Mutating a minibinder against a Serratia MchS3 family protein

The surface this binder covers on its target, an MchS3 family protein from Serratia, is made mostly of strands and neighbouring loops. It presents phenylalanines, leucines and valines alongside arginines, lysines and aspartates. The binder is an 86-residue miniprotein that meets this surface with strands and loops of its own.

Target sequence: MELTMRILKLLIPFLILHSSFLKAAENTEYEILKKTSFFSLGMNGFAGKISDGEMAYNAILNKNNSKDIFIRLAKDEKATPEAKLYAACGLIKLSYREMDPLFLPYKKNKITLLKGDVLRRVSFYDEYTLVLKHGCE

Starting binder: SVTATRIAPDRIRVTVGDRTIEGPLVPDKNFDPDENPKAEHARASDGDLGVQVLVQPSDDDPDEEDAFVLVTEDGKITLYVVLLQN

Structure prediction before any mutation:
């Protein structure tokens, strides 16, 4: 009885450590982009820097499976509307054609843009329409 | 942490950690007035700390206001969304 209790007390901390290792396998760029709180492309005048969301977007865009990742992001219910606008940008750049079935469900969502050095809050549909017409560059 | 407080009808106070910055809060002319006629905007800086604030009625509770606080510090930009305090 006492030997089994000693062994159990040693195993509990070991199991907790293994549990922590099992949580480490996440795609960092996807998770950063999925949670982005604003949309910006290019160096903004307010900070002179490219946002973390845009850096993640560029990293994903350079992957061999970028199209599949952006389609996944567009369908991800936990992704922000801003992340979905990045997905639309990526898919347009990759010449994906069936955009409306992916993005029209979100057309009334509000998004936050940093355009130049001006913070704006607009409908997803307004910016999506511009993406379809002009791309994101 | 970030807070935003309306300290007068046309003035806002923003805290970023232990730093405080205040400035005028004015109607935001960059918004579509048909979609967001009550939007307000503030911009202020103190050294390397810059803030831009967009204030608008909350989507969840029209008697409350949201503050979208864009913070620039050491070249990093971060957006916080908080309830505007009074």
């Amino acid at each position: 009885m006492e030997l089994t209790m000693r062994i159990l007390k040693l195993l509990i901390p070991f199991l907790i450590l293994h549990s922590s290792f099992l949580k480490a396998a996440e795609n960092t760029e996807y998770e950063i982009l999925k949670k982005t709180s604003f949309f910006s492309l290019g160096m903004n005048g307010f900070a002179g820097k490219i946002s973390d969301g845009e850096m993640a977007y560029n990293a994903i865009l350079n992957k061999n499976n970028s199209k599949d990742i952006f389609i996944r992001l567009a369908k991800d219910e936990k992704a922000t509307p801003e992340a979905k606008l990045y997905a639309a940008c990526g898919l347009i750049k990759l010449s994906y054609r069936e955009m409306d079935p992916l993005f029209l469900p979100y057309k009334k969502n509000k998004i936050t843009l940093l355009k130049g050095d001006v913070l704006r809050r607009v409908s997803f549909y307004d910016e999506y329409t511009l993406v379809l017409k002009h791309g994101c560059e | 942490s970030v807070t935003a407080t309306r300290i007068a009808p046309d003035r806002i106070r923003v805290t970023v950690g232990d730093r405080t910055i205040e400035g005028p809060l004015v109607p935001d002319k960059n918004f579509d007035p048909d979609e967001n006629p009550k939007a307000e905007h503030a911009r202020a800086s103190d050294g390397d700390l810059g803030v831009q604030v967009l204030v608008q009625p909350s989507d969840d509770d029209p008697d409350e206001e949201d503050a979208f606080v864009l913070v620039t510090e050491d070249g990093k930009i971060t957006l916080y969304v908080v309830l505007l305090q009074n």

The structures and binding outcomes here are all computed, with no measurements behind them. Each mutant is made from, and compared with, the best design so far, which I call the parent. Mutations are always in the binder.

1. With Q56W/L79N, the predicted affinity for the target falls sharply. In the parent, Q56 on strand 5 rests against target R121, and L79 on strand 7 sits among target S37, F38, T112 and L119. The mutant cannot be placed reliably on the target, so there are no new contacts to inspect. Asparagine may suit the largely nonpolar surroundings poorly, or tryptophan may be too bulky, but the two effects cannot be separated. The starting design remains the parent.

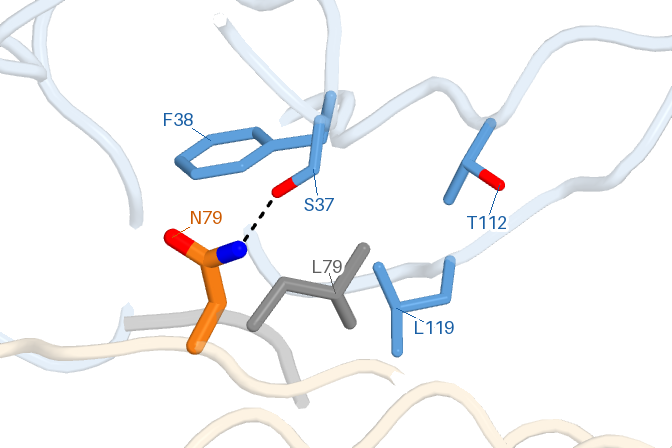
L79N, with the old side chain in gray, the new one in orange, and target S37, F38, T112 and L119 in blue. In every panel, a dashed line is a polar contact in that particular model; the text counts only contacts that most of the models share.

2. Placing Q52I in the parent shifts modelled binding strongly for the better. The glutamine, on strand 5, lies against target F46 and L119 and hydrogen-bonds to the backbone of D117 and L119. Isoleucine gives up those bonds but touches the same residues. Elsewhere, binder D28 gains a salt bridge to target R120, binder L54 reaches that arginine as F31 leaves it, and binder S45 meets target F46. My reading is that nonpolar packing is worth more here than the amide's hydrogen bonds, which come at the price of shedding water. Q52I is carried forward.

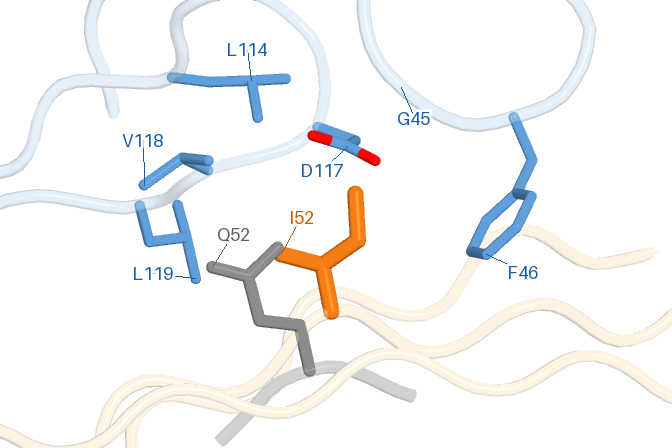
Q52I among target G45, F46, L114, D117, V118 and L119.

3. Against the parent, L54Y is predicted to bind worse. L54, on strand 5, lies along target L119, R120 and R121. Tyrosine keeps L119 and hydrogen-bonds to its backbone, but loses the arginines. The salt bridge from binder D28 to target R120 also goes, while binder F31 picks up target L119 and R121. Arginine has a hydrocarbon stem that leucine can pack against, and the new contacts apparently do not repay what is lost.

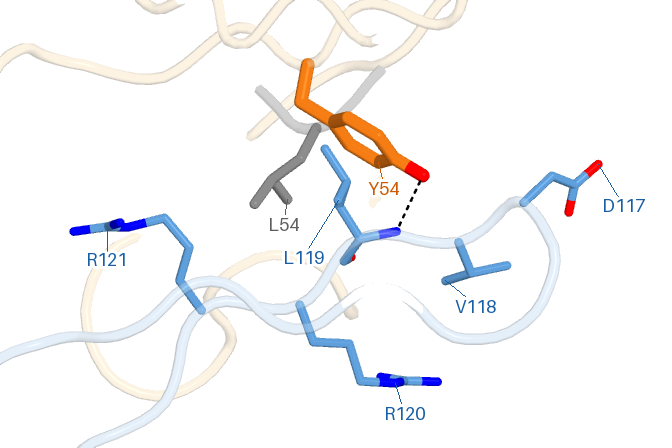
L54Y beside the target stretch from D117 to R121.

4. The computed change in binding for L70R is a large decrease. L70, on strand 6, sits against target F38 and L114, and with arginine there the model finds no dependable bound arrangement. A long, charged side chain probably cannot fit against these hydrophobic residues without an expensive loss of hydration. Leucine stays.

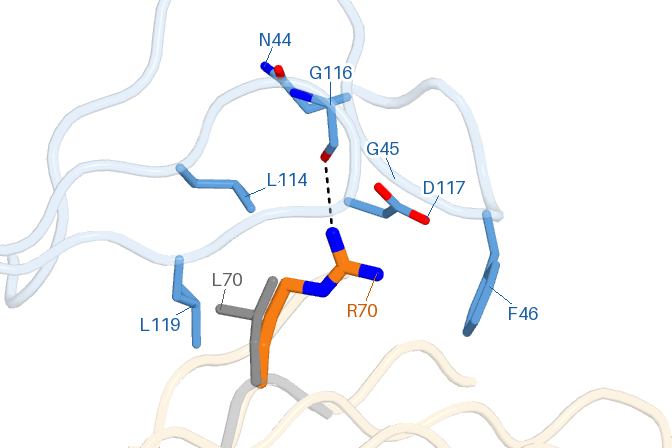
L70R with nearby target residues, including F46, L114, D117 and L119.

5. With P37S, predicted affinity stays about where it was. This binder loop position makes no persistent contact with the target as either proline or serine. Serine generally allows a backbone more freedom, but that has no evident consequence here, and the mutation is not kept.

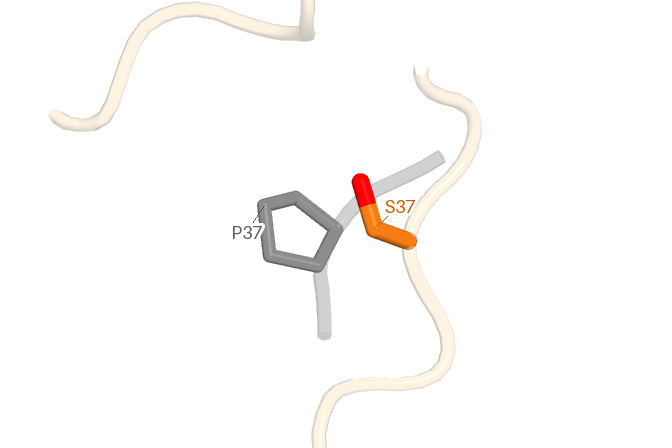
P37S in a binder loop, with no target residue near enough to show.

6. Introducing I77E shifts modelled binding favorably. On strand 7, the parent's isoleucine touches target F38, and glutamate holds that contact while extending to target K49. The backbone of binder G75 gains a hydrogen bond to the same lysine, and binder F31 and H41 settle against target V118. Charge attraction is a tempting explanation, but the modelled contact with K49 is packing, not a salt bridge, so longer reach may be what matters. The parent is now Q52I/I77E.

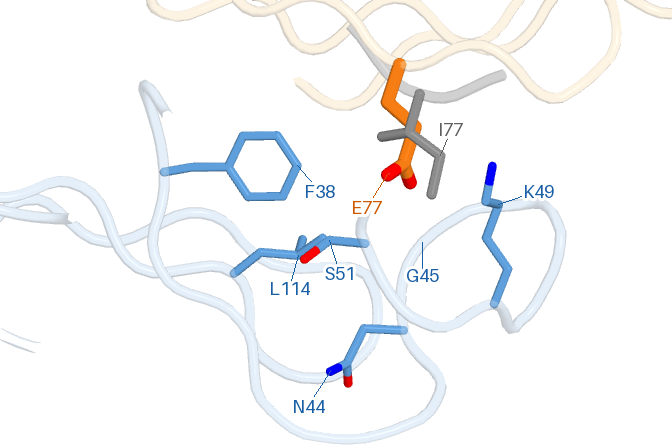
I77E near target F38, N44, G45, K49, S51 and L114.

7. Compared with the parent, V51I comes out about equal in predicted binding. Valine and isoleucine both only graze target F46 from this strand 5 position. Neighbouring side chains on a strand point in opposite directions, which may explain why binder position 51 is so much less engaged than 52. The parent keeps valine.

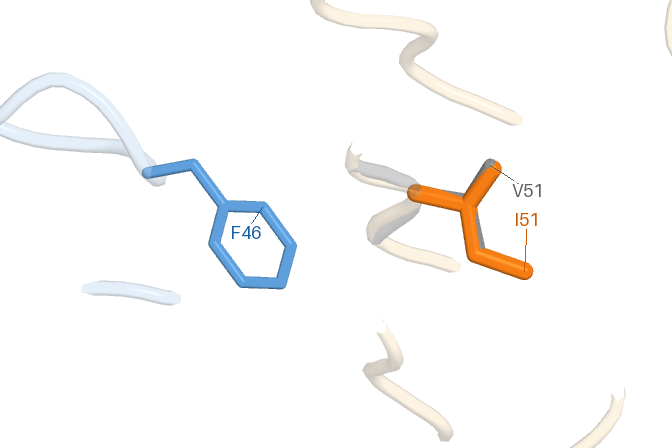
V51I and target F46.

8. For I52K, the predicted effect on binding is a steep drop. Isoleucine in the parent contacts target G45, F46, D117 and L119. Lysine loses L119 and forms no salt bridge with D117, despite touching it. Binder R43 also comes off target F46, and binder L79 off target F38, although binder L70 gains target L119. Taken with the glutamine comparison, this suggests that the site prefers a nonpolar side chain even with an acid nearby. Isoleucine stays.

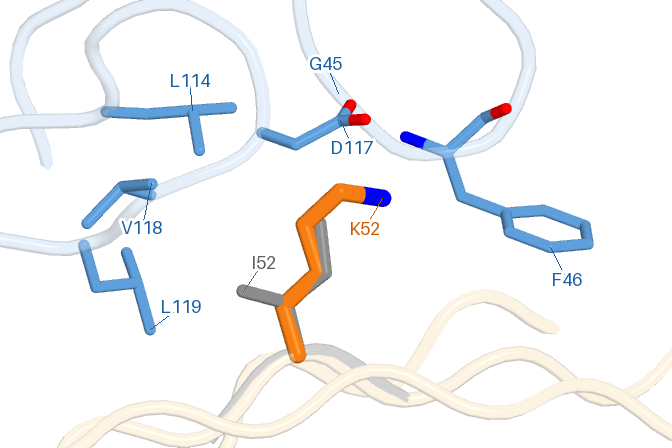
I52K surrounded by target G45, F46, L114, D117, V118 and L119.

9. With L54K, the expected affinity falls. Like tyrosine, lysine touches target L119 and hydrogen-bonds to its backbone while giving up the leucine's packing against target R120 and R121. Binder I52 also loses target G45. Repulsion from the arginines could contribute, but uncharged tyrosine does poorly too, so lost packing is the likelier common cause. The parent is unchanged.

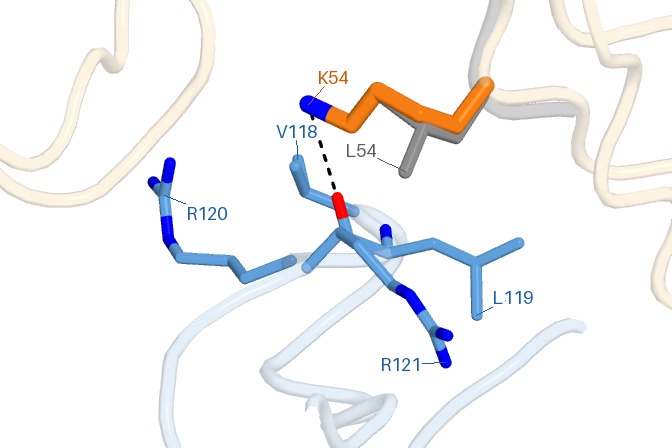
L54K alongside target V118, L119, R120 and R121.

10. Putting E77M into the parent leaves modelled binding essentially unchanged. Methionine retains the glutamate's contacts with target F38 and K49 and adds S51 and L114, while the hydrogen bond from binder G75 to the lysine disappears. Since a neutral side chain does as well, negative charge seems unnecessary here. What glutamate and methionine share, and isoleucine lacks, is the reach to K49. E77 is retained.

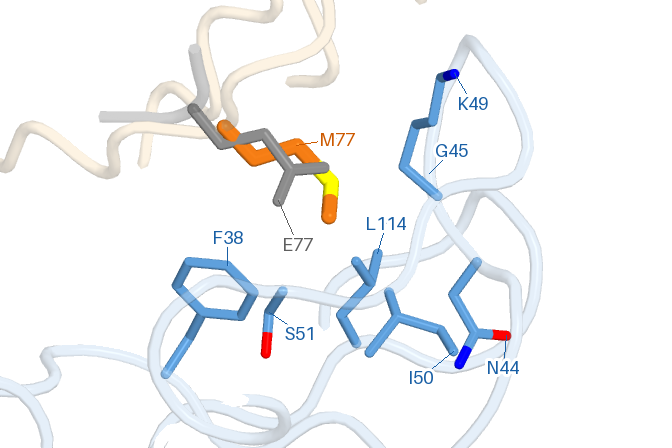
E77M with target residues including F38, K49, S51 and L114.

11. Set against the parent, G50L is roughly equivalent in computed binding. Glycine on strand 5 hardly reaches target F46, whereas leucine rests against it, and binder L79 regains target L119. The contacts do not explain why this extra packing brings no benefit. The mutation is not carried forward.

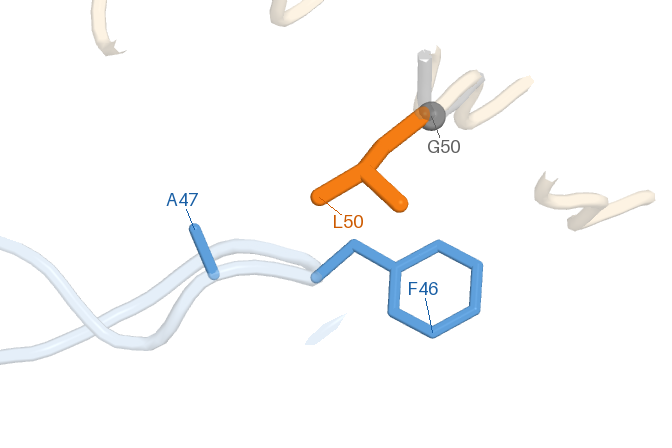
G50L next to target F46 and A47.

12. The predicted change in binding for R43V is negligible. R43, on strand 4, lies against target F46 and D117 and forms a salt bridge with the latter. Valine merely touches D117, and binder F31 and I52 lose target V118 and F46 respectively. The salt bridge seems to contribute little overall, as is common when water competes for the charges. The parent keeps arginine.

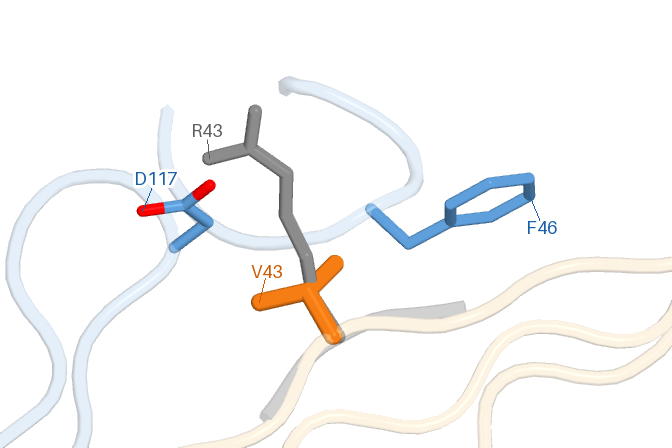
R43V facing target F46 and D117.

13. With D34S, predicted affinity rises. Neither aspartate nor serine holds a lasting target contact from this loop position, but the adjacent binder residue E35 now leans on target R120. The effect looks indirect. Removing a charge from an acidic loop may let it sit differently, though the contacts do not establish that. The parent becomes Q52I/I77E/D34S.

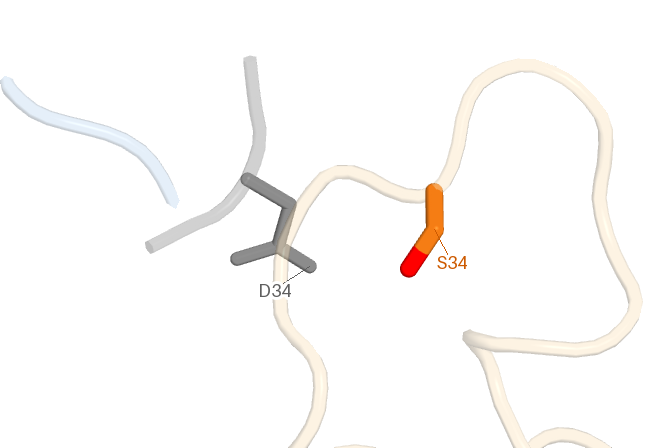
D34S with the old binder overlaid on the new pose and no target residue close enough to draw.

14. In this parent, F31P leaves modelled binding about the same. The loop phenylalanine rests on target V118, whereas proline only brushes target R120. Binder S34 gains contact with target D126 and binder L79 with target L119, but binder D32 comes close to the like-charged target E127, and binder D59 loses its salt bridge to target K110. These gains and losses may cancel, and the parent stays as it is.

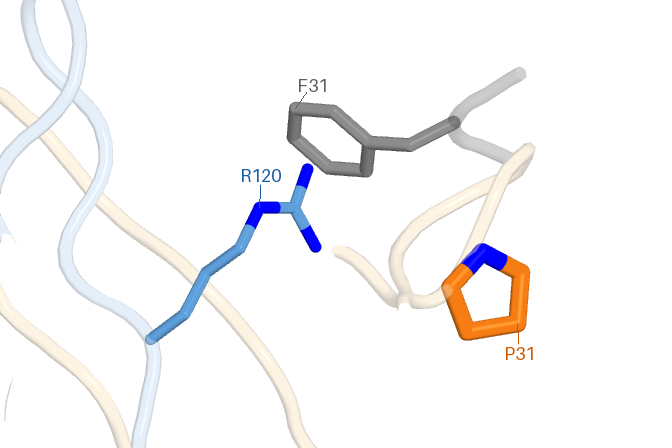
F31P near target R120, with the old binder overlaid on the new pose.

15. Relative to the parent, D59E is predicted to bind about equally well. The loop aspartate forms a salt bridge with target K110, while the longer glutamate makes only glancing contact with target K110 and R121. This ion pair also appears dispensable. The mutation is not kept.

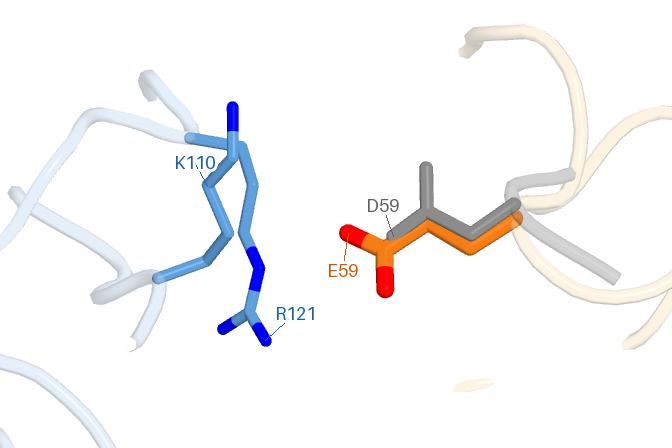
D59E with target K110 and R121.

16. For V81R, the computed binding shows no real change. Valine on strand 7 has no regular contact with the target. Arginine brings a positive charge near target R121, and binder L79 picks up target L119. Any repulsion may be screened by water or offset by that packing. Valine stays.

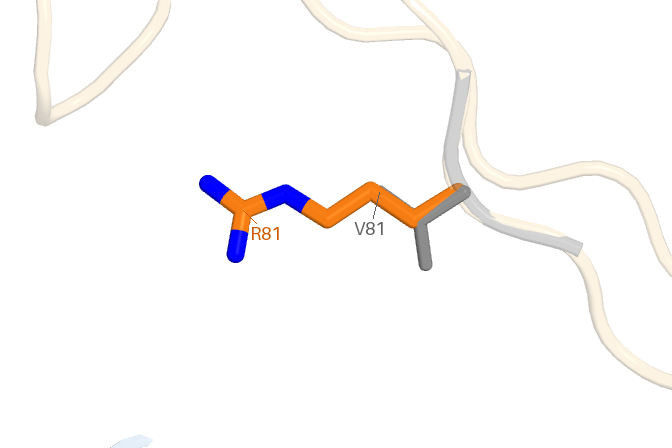
V81R on the binder, with no target residue within drawing distance.

17. With F31P/D32A, the predicted affinity goes up. Proline again trades packing on target V118 for a light touch on R120, and alanine skims target R120 and V122 where aspartate had no stable contact. Binder S34 now lies against target S123 and hydrogen-bonds to its backbone and to target D126. The links from binder D59 to target K110 and from binder G75 to target K49 are lost. F31P alone is neutral in the same parent, so D32A makes the difference, though it may need the proline beside it. Plausibly, removing the acid that approaches target E127 in mutant 14 lets the loop settle against the target. Both mutations are kept.

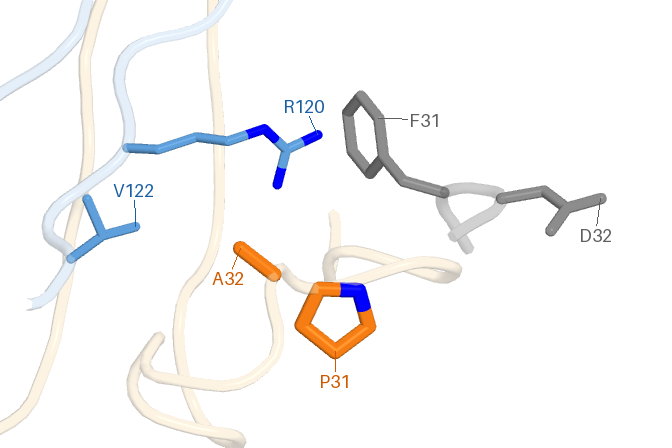
F31P/D32A near target R120 and V122, with the old binder overlaid on the new pose.

The best design in the series is F31P/D32A/D34S/Q52I/I77E. It ranks far above the start in predicted binding, and its interface is modelled with confidence.

Final binder: SVTATRIAPDRIRVTVGDRTIEGPLVPDKNPAPSENPKAEHARASDGDLGVIVLVQPSDDDPDEEDAFVLVTEDGKETLYVVLLQN

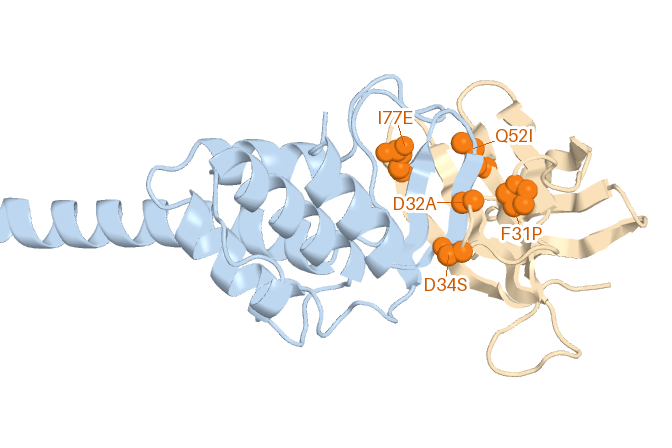
The final complex, with the target in pale blue, the binder in pale orange, and side chains that differ from the start as orange spheres.

So what does this target want? Above all, the predictions favor aliphatic side chains on the binder's strands: I52 against target F46 and L119, L54 along target L119 to R121, and L70 against target F38 and L114. Binder Q56, on target R121, and L79, on target S37, F38 and T112, also look worth preserving, though they are only tested together. At binder position 77, a long, flexible side chain, glutamate or methionine, is preferred to isoleucine. In the final model E77 lies on target F38 and A47, so its earlier contact with K49 may not be essential.

In the binder loop, the predictions favor small, uncharged residues at 32 and 34, with A32 tested only alongside P31. In that arrangement S34 hydrogen-bonds to target S123 and D126, while binder D28 and E35 pair with target R120.

The things to avoid, by these predictions, are glutamine or lysine at binder position 52, arginine at 70, and trading the leucine's packing at 54 for a backbone hydrogen bond. The salt bridges from binder positions 43 and 59, and extra bulk at 50, make little difference to modelled binding.